The binder covers a surface of a bacterial DUF882 domain-containing protein that includes a strand near the C-terminus, the loops on either side of it, and a neighboring stretch of loop and short helix.

Target sequence: MPSLSPHFRLEELACRCGCGGEAQPEILANLTRVVLMLERVRLAIGHKPIRITSGYRCAKHNKAVGGRPQSLHLTGRAADIQVDDLLPSQLQAIVIKSVPEAHGIGRHARFTHLDVRGFRLIFDYS

Starting binder sequence: NELKDFFLAVYKIAASFYKGEENAEEKALDLLEKFVKYVKENEGVIILDEAVKELMKLKGFSDEEIEKNSKKVLKELQKYVEEFSQ

Predicted structure:
């Protein structure tokens, strides 16, 4: 699959079901915005590799994994990530301090949700 | 847009603070306007748990009431946020 940015390939953000829905033009445009934000995260963490645990989800896959009906993953506007050398809380603190391009920042205990919703919103999961 | 939808969710919470009162809608809109001003003064950044406490403070809840009840209000707004974030 092609690269969306210097360090992120489309396959890393693709729907895990294998449907190929990430190739839709609007989804691809949104994923490009997400990976540009992730490039900023990568710089802020000292060029450490970012593992994308979830990117775009088609409607079927979103339901299968317990995603919400209005999830920003459905339109390719969000990514859930981990960095092996950082605790989720450490990554979250760096992104909050240093990455204004990350808009929604979900502080989960096991991963970090990042999105491009258009305004900065920092929240915990219930 | 998502910011407008977020403020609509905040408005619903604000309206719940005035349920049963005369002019409840006007009071809730006034509270929302104060909340929007707070967000602007915080450079457009919303930290959800702090924002809930500030919304309650702007309404006029005491520090004791906020400490006791802010988690309940937060959970309601978290449900909304999670609809877009999971």
């Amino acid at each position: 699959m092609p690269s969306l940015s210097p360090h992120f390939r489309l396959e890393e953000l693709a729907c895990r079901c294998g449907c190929g829905g990430e190739a839709q033009p609007e989804i691809l445009a949104n994923l490009t915005r997400v990976v540009l934000m992730l490039e900023r995260v990568r710089l802020a963490i000292g060029h450490k590799p970012i593992r994308i645990t979830s990117g775009y989800r088609c409607a079927k896959h979103n339901k299968a994994v317990g995603g919400r009906p209005q999830s920003l993953h459905l339109t390719g506007r969000a990514a859930d990530i981990q960095v092996d050398d950082l605790l989720p809380s450490q990554l979250q603190a760096i992104v909050i301090k240093s990455v204004p391009e990350a808009h929604g920042i979900g502080r989960h205990a096991r991963f970090t949700h990042l999105d491009v919703r258009g305004f900065r919103l920092i929240f915990d999961y219930s | 847009n998502e910011l407008k939808d977020f403020f609509l969710a905040v408005y619903k919470i604000a309206a719940s603070f005035y349920k049963g009162e005369e002019n409840a809608e006007e009071k809730a809109l006034d509270l929302l306007e104060k909340f929007v001003k707070y967000v602007k003064e915080n450079e457009g950044v919303i930290i959800l748990d702090e924002a809930v406490k500030e919304l309650m403070k702007l309404k006029g809840f005491s520090d004791e009431e906020i400490e006791k009840n802010s988690k309940k209000v937060l959970k309601e707004l978290q449900k909304y946020v999670e609809e877009f974030s999971q």

Binder residues 46 to 48 run alongside the target's strand, while the binder's first helix meets the target's F119 and L121, and its last helix reaches toward R68 and L72. All structures and binding outcomes here are computed, and none has been measured. Each mutant is compared with the parent sequence, the best design up to that point.

## Position 19

Swapping K to F at position 19 greatly increases predicted affinity, and the mutant becomes the parent sequence. Neither side chain in this binder loop makes lasting contact with the target, so the interface offers no explanation. The aromatic ring may help stabilize the binder's own fold.

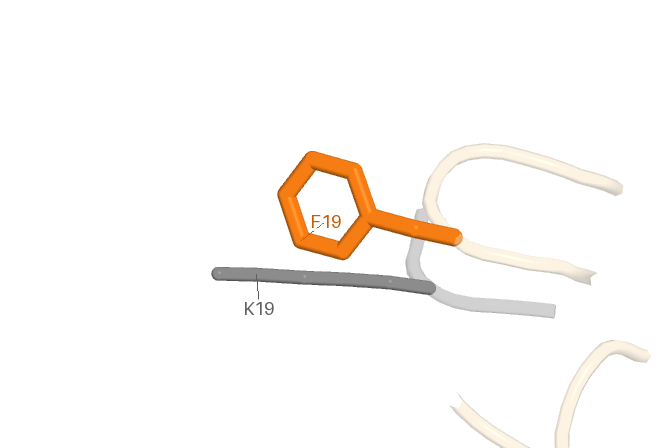
K to F at position 19, with the old side chain gray and the new one orange; target residues, blue in the close-ups, are too distant to appear here. These views use one predicted model apiece and draw its polar contacts as dashes; some don't hold up in repeat predictions, and the text doesn't count them.

## Positions 6 and 46

F to V at position 6, together with I to R at position 46, ranks far lower. In the parent, both binder residues rest against the target's F119 and L121, whereas the mutant cannot be placed reliably. Shrinking one hydrophobic side chain and charging the other could each disrupt this cluster.

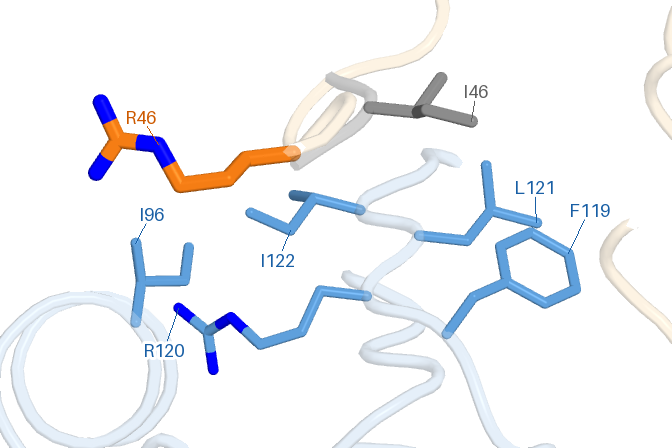
I to R at position 46, overlaid on the parent pose near target residues F119, R120, L121 and I122.

## Position 46

I to T at position 46 is strongly disfavored by the calculation, again leaving no dependable pose. Besides its side-chain packing, the binder's I46 forms backbone hydrogen bonds with the target's R120 and I122. Threonine could form these too, which suggests that the problem is its smaller, more polar side chain.

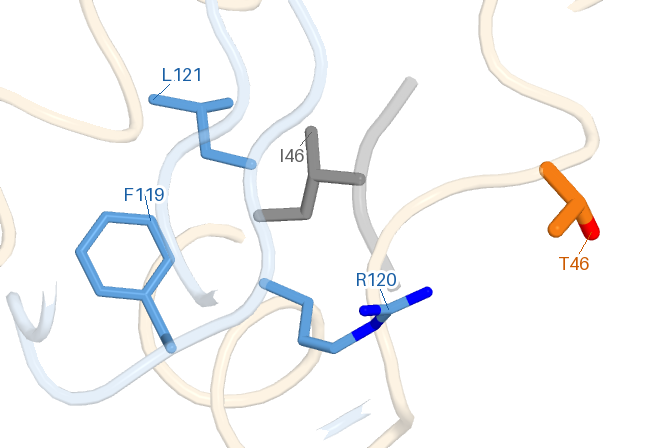
I to T at position 46, overlaid on the parent pose beside target residues F119, R120 and L121.

## Positions 2 and 3

With E to Y at position 2 and L to R at position 3, predicted affinity increases, and both swaps enter the parent sequence. The binder's E2 forms a salt bridge with the target's R77; Y2 instead hydrogen-bonds to R77 and lies against it, L72 and R117. R3 keeps the leucine's contact with the target's F119. The ring's broader coverage is a plausible benefit, although the two swaps cannot be credited separately.

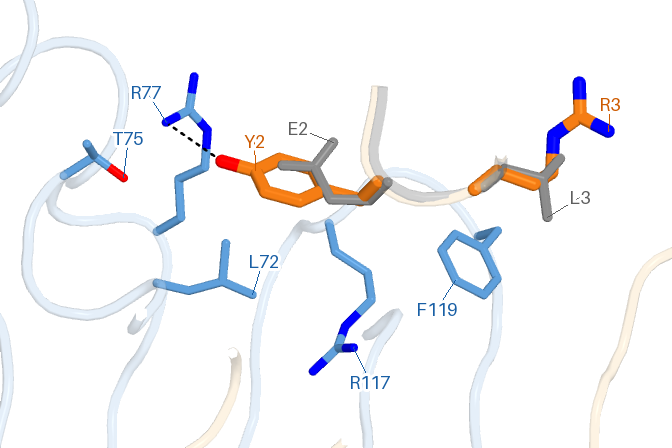
E to Y at position 2 and L to R at position 3, with target residues L72, R77, R117 and F119.

## Position 43

E to G at position 43 is predicted to be neutral and is not retained. This binder loop position stays clear of the target with either residue.

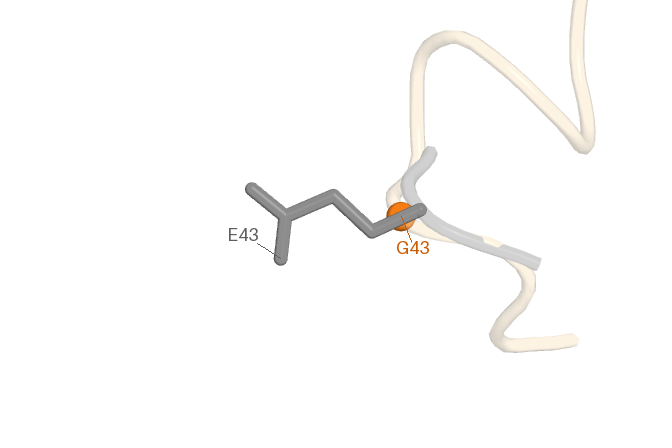
E to G at position 43, with no target residue close enough to draw.

## Position 7

The mutant with F to L at position 7 ranks about level with the parent, which stays in place. Unlike the neighboring F6, neither residue here engages the target consistently.

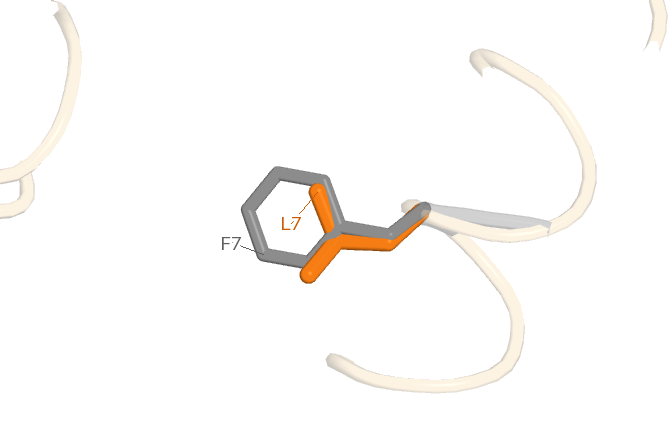
F to L at position 7, with no target residue in range.

## Positions 2 and 17

Combining Y to E at position 2 with F to V at position 17 sharply decreases predicted affinity. The glutamate regains its salt bridge with the target's R77 and touches L72, but lacks the tyrosine's packing against R77 and R117. Position 17 lies off the interface, where a smaller residue might weaken the binder's fold, so either swap could be responsible.

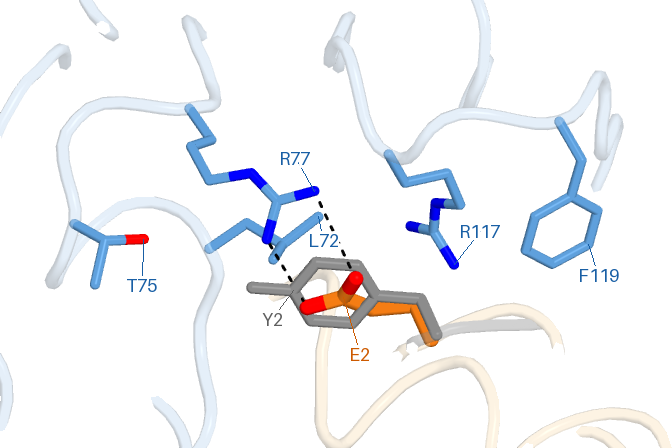
Y to E at position 2, among target residues L72, R77, R117 and F119.

## Position 28

A to N at position 28 is predicted to be highly deleterious. Neither residue holds a contact with the target, so any cause is probably indirect: asparagine is bulkier than alanine and less suited to the binder's second helix.

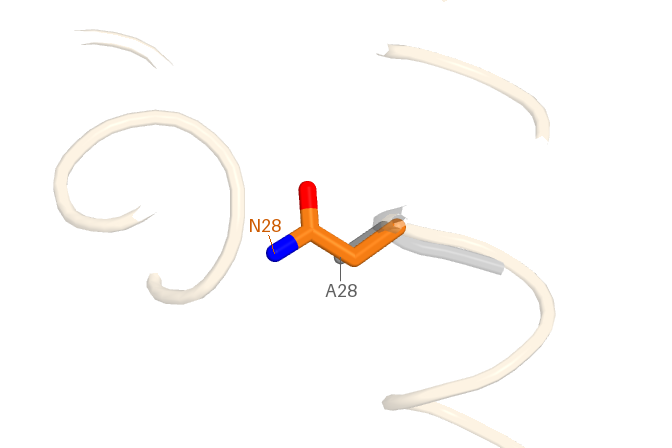
A to N at position 28, with the parent overlaid on the mutant pose and no target residue nearby.

## Position 47

Predicted affinity is essentially unchanged by I to M at position 47, and the parent keeps isoleucine. Both side chains lean on the target's I122, which appears to accept a branched or an unbranched hydrophobic partner.

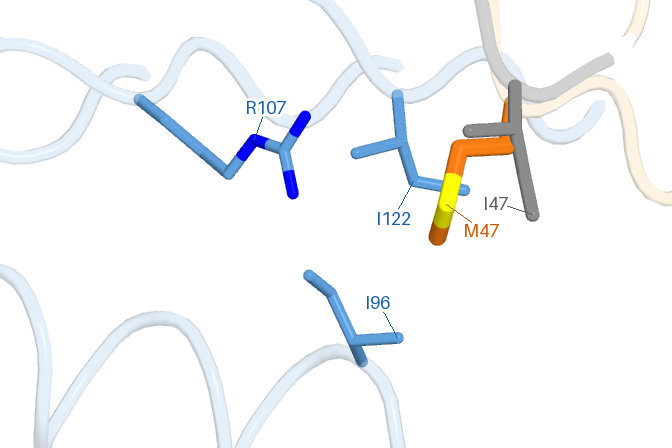
I to M at position 47, with target residues I96, R107 and I122.

## Positions 83 and 84

The calculation strongly disfavors E to D at position 83 paired with F to W at position 84. D83 preserves the salt bridge to the target's R68 and the backbone bond to S71, but loses packing against R68 and Q70. W84 keeps the phenylalanine's contacts with the target's Q70 and L72 backbone and adds packing against L72, while the binder's Q78 slips off the target's S126. The shorter acid or the larger ring may fit poorly.

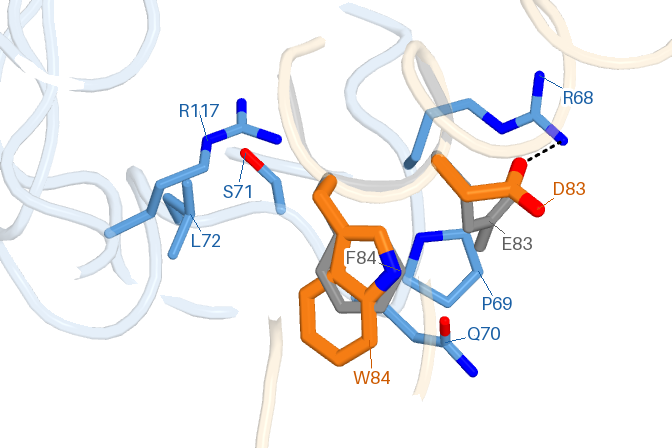
E to D at position 83 and F to W at position 84, beside target residues R68, Q70, S71 and L72.

## Positions 6 and 48

A mutant carrying F to Y at position 6 and L to Y at position 48 ranks far lower, and its placement is uncertain. In the parent, L48 bonds to the backbone of the target's I122 and nestles against F123, while F6 covers F119 and L121. Added bulk or a buried hydroxyl at either site could upset this packing.

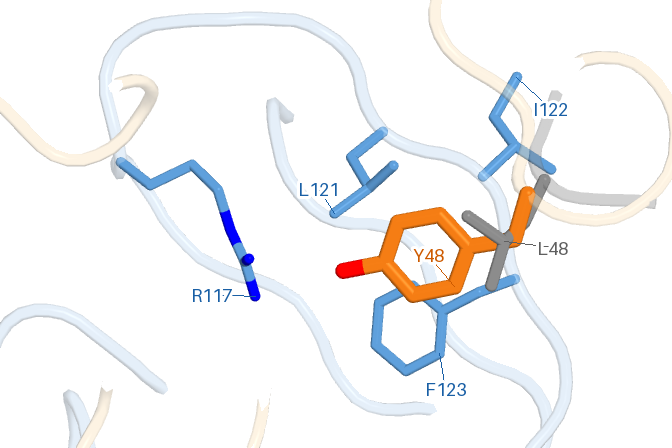
L to Y at position 48, overlaid on the parent pose with target residues L121, I122 and F123.

## Positions 3 and 46

R to D at position 3 with I to V at position 46 brings a large decrease in predicted affinity. Both positions keep their target partners, and only the contact between the binder's Q78 and the target's S126 disappears, so the contacts explain little. Valine may fill the space at the target's F119 and L121 less completely, or aspartate may suit the F119 ring poorly.

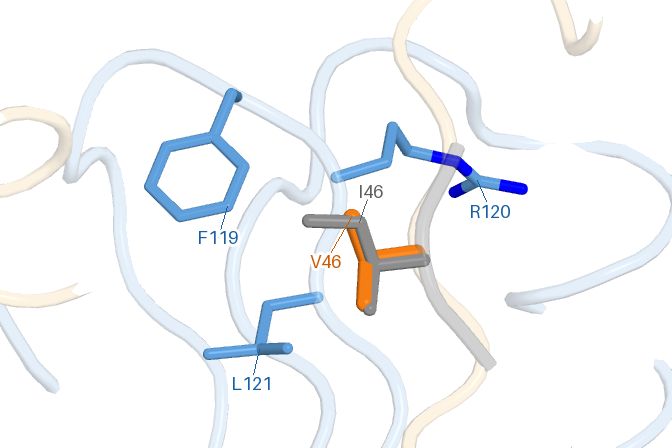
I to V at position 46, next to target residues F119, R120 and L121.

## Position 6

On its own, F to Q at position 6 is predicted to be very deleterious. Glutamine still reaches the target's F119 but no longer meets L121. This patch seems to need a large, fully nonpolar side chain, consistent with the earlier valine and tyrosine mutants.

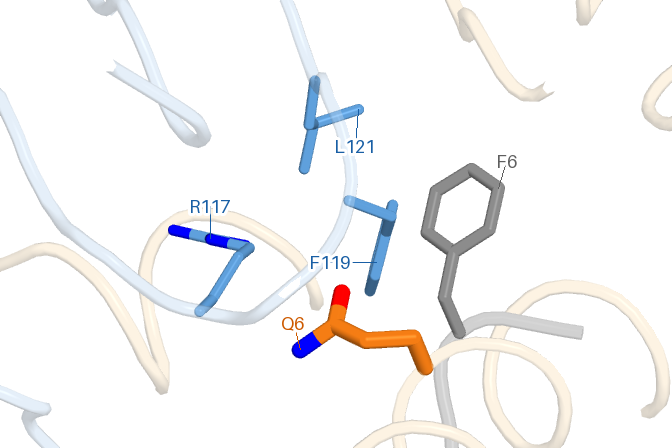
F to Q at position 6, with target residues R117, F119 and L121.

## Positions 47 and 82

Predicted affinity falls steeply with I to S at position 47 and E to D at position 82. Serine only grazes the target's I122. D82 retains hydrogen bonding to the target's S126 but loses the bond to its backbone and the packing against Y125. The binder's V45 also takes over backbone pairing with the target's R120 from I46, which leaves F119. This suggests a slipped strand alignment, though neither swap is isolated as its cause.

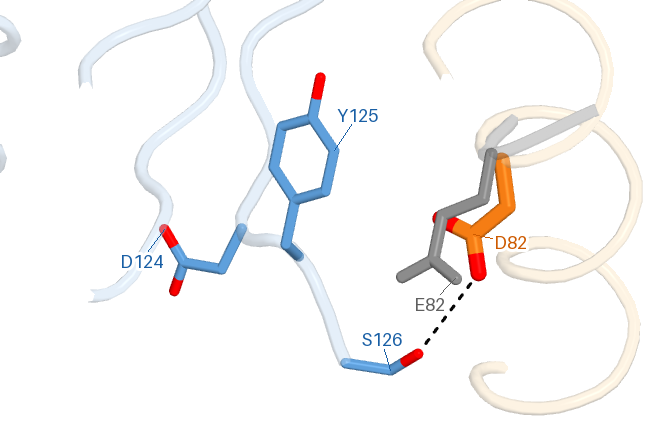
E to D at position 82, near target residues D124, Y125 and S126.

## Positions 82 and 84

Together, E to N at position 82 and F to G at position 84 are predicted to be neutral, so the parent stands. The pose shifts: position 82 leaves the target's Y125 and S126 for Q70 and L72, the former partners of F84, and G84 merely brushes R68, F123 and Y125. New hydrogen bonds from the binder's V81 to the target's R117 and from E83 to S71 may offset these losses and those of Q78 at D124 and S126.

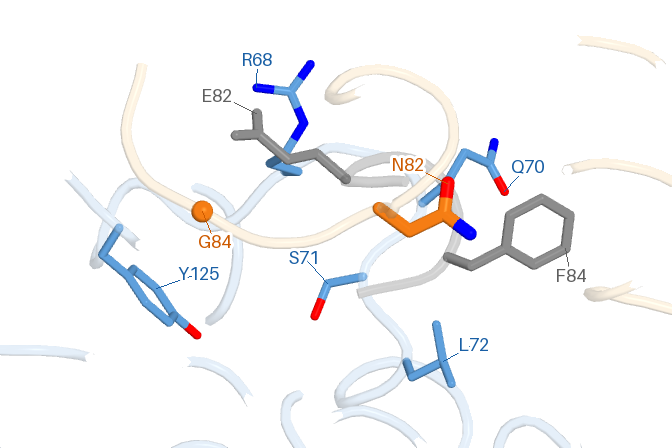
E to N at position 82 and F to G at position 84, with the parent overlaid on the mutant pose near target residues Q70, L72 and Y125.

## Position 77

L to I at position 77 leaves the ranking much the same and is not carried forward. This is a conservative swap in the binder's last helix, with no persistent target contact before or after.

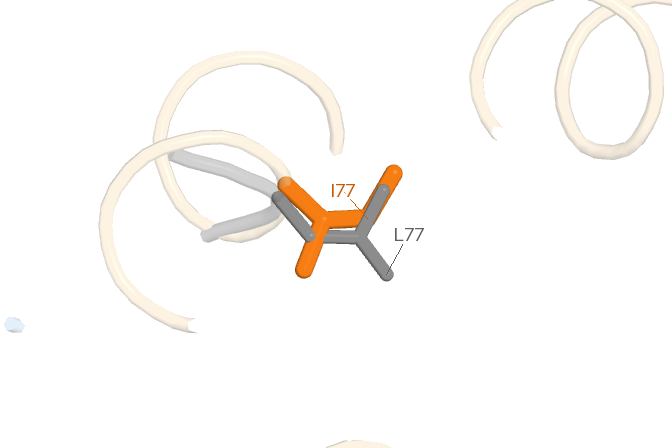
L to I at position 77, with no target residue near enough to show.

## Position 83

E to P at position 83 ranks far lower. Proline still touches the target's R68, but the salt bridge, the packing against Q70 and the backbone bond to S71 are gone. The pose moves, drawing the binder's E82 off the target's Y125 and toward S71. Proline has neither a charge nor an amide hydrogen, and probably distorts the helix end.

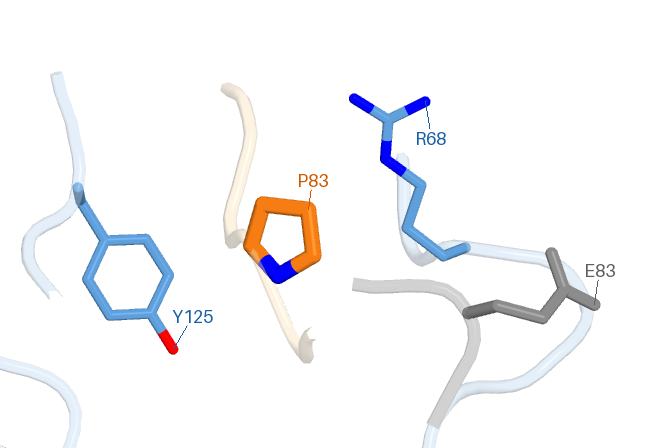
E to P at position 83, with the parent overlaid on the mutant pose beside target residues R68 and Y125.

## What the target favors

The best design carries Y2, R3 and F19. It ranks far higher than the start, and its interface is predicted with confidence.

Final binder sequence: NYRKDFFLAVYKIAASFYFGEENAEEKALDLLEKFVKYVKENEGVIILDEAVKELMKLKGFSDEEIEKNSKKVLKELQKYVEEFSQ

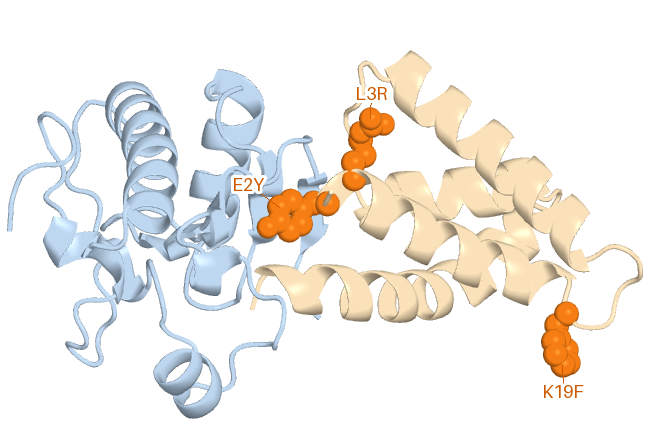
The final complex, with the target pale blue, the binder pale orange and the side chains that differ from the start as orange spheres.

The predictions favor backbone pairing of binder residues 46 and 48 with the target's R120 and I122, surrounded by well-fitted hydrophobic side chains: F6 and I46 against F119 and L121, isoleucine or methionine at 47 against I122, and L48 against F123. Polar replacements at 6 and 46 are best avoided, as both are strongly disfavored even alone. At the edge, the calculation prefers Y2 with R3, placing a ring against the target's L72, R77 and R117.

In the binder's last helix, the favored arrangement keeps E83 paired with the target's R68 and avoids proline there, while positions 82 and 84 can tolerate a joint change. Away from the interface, the predictions favor phenylalanine over lysine at 19 and alanine over asparagine at 28, suggesting that the binder's own fold also matters.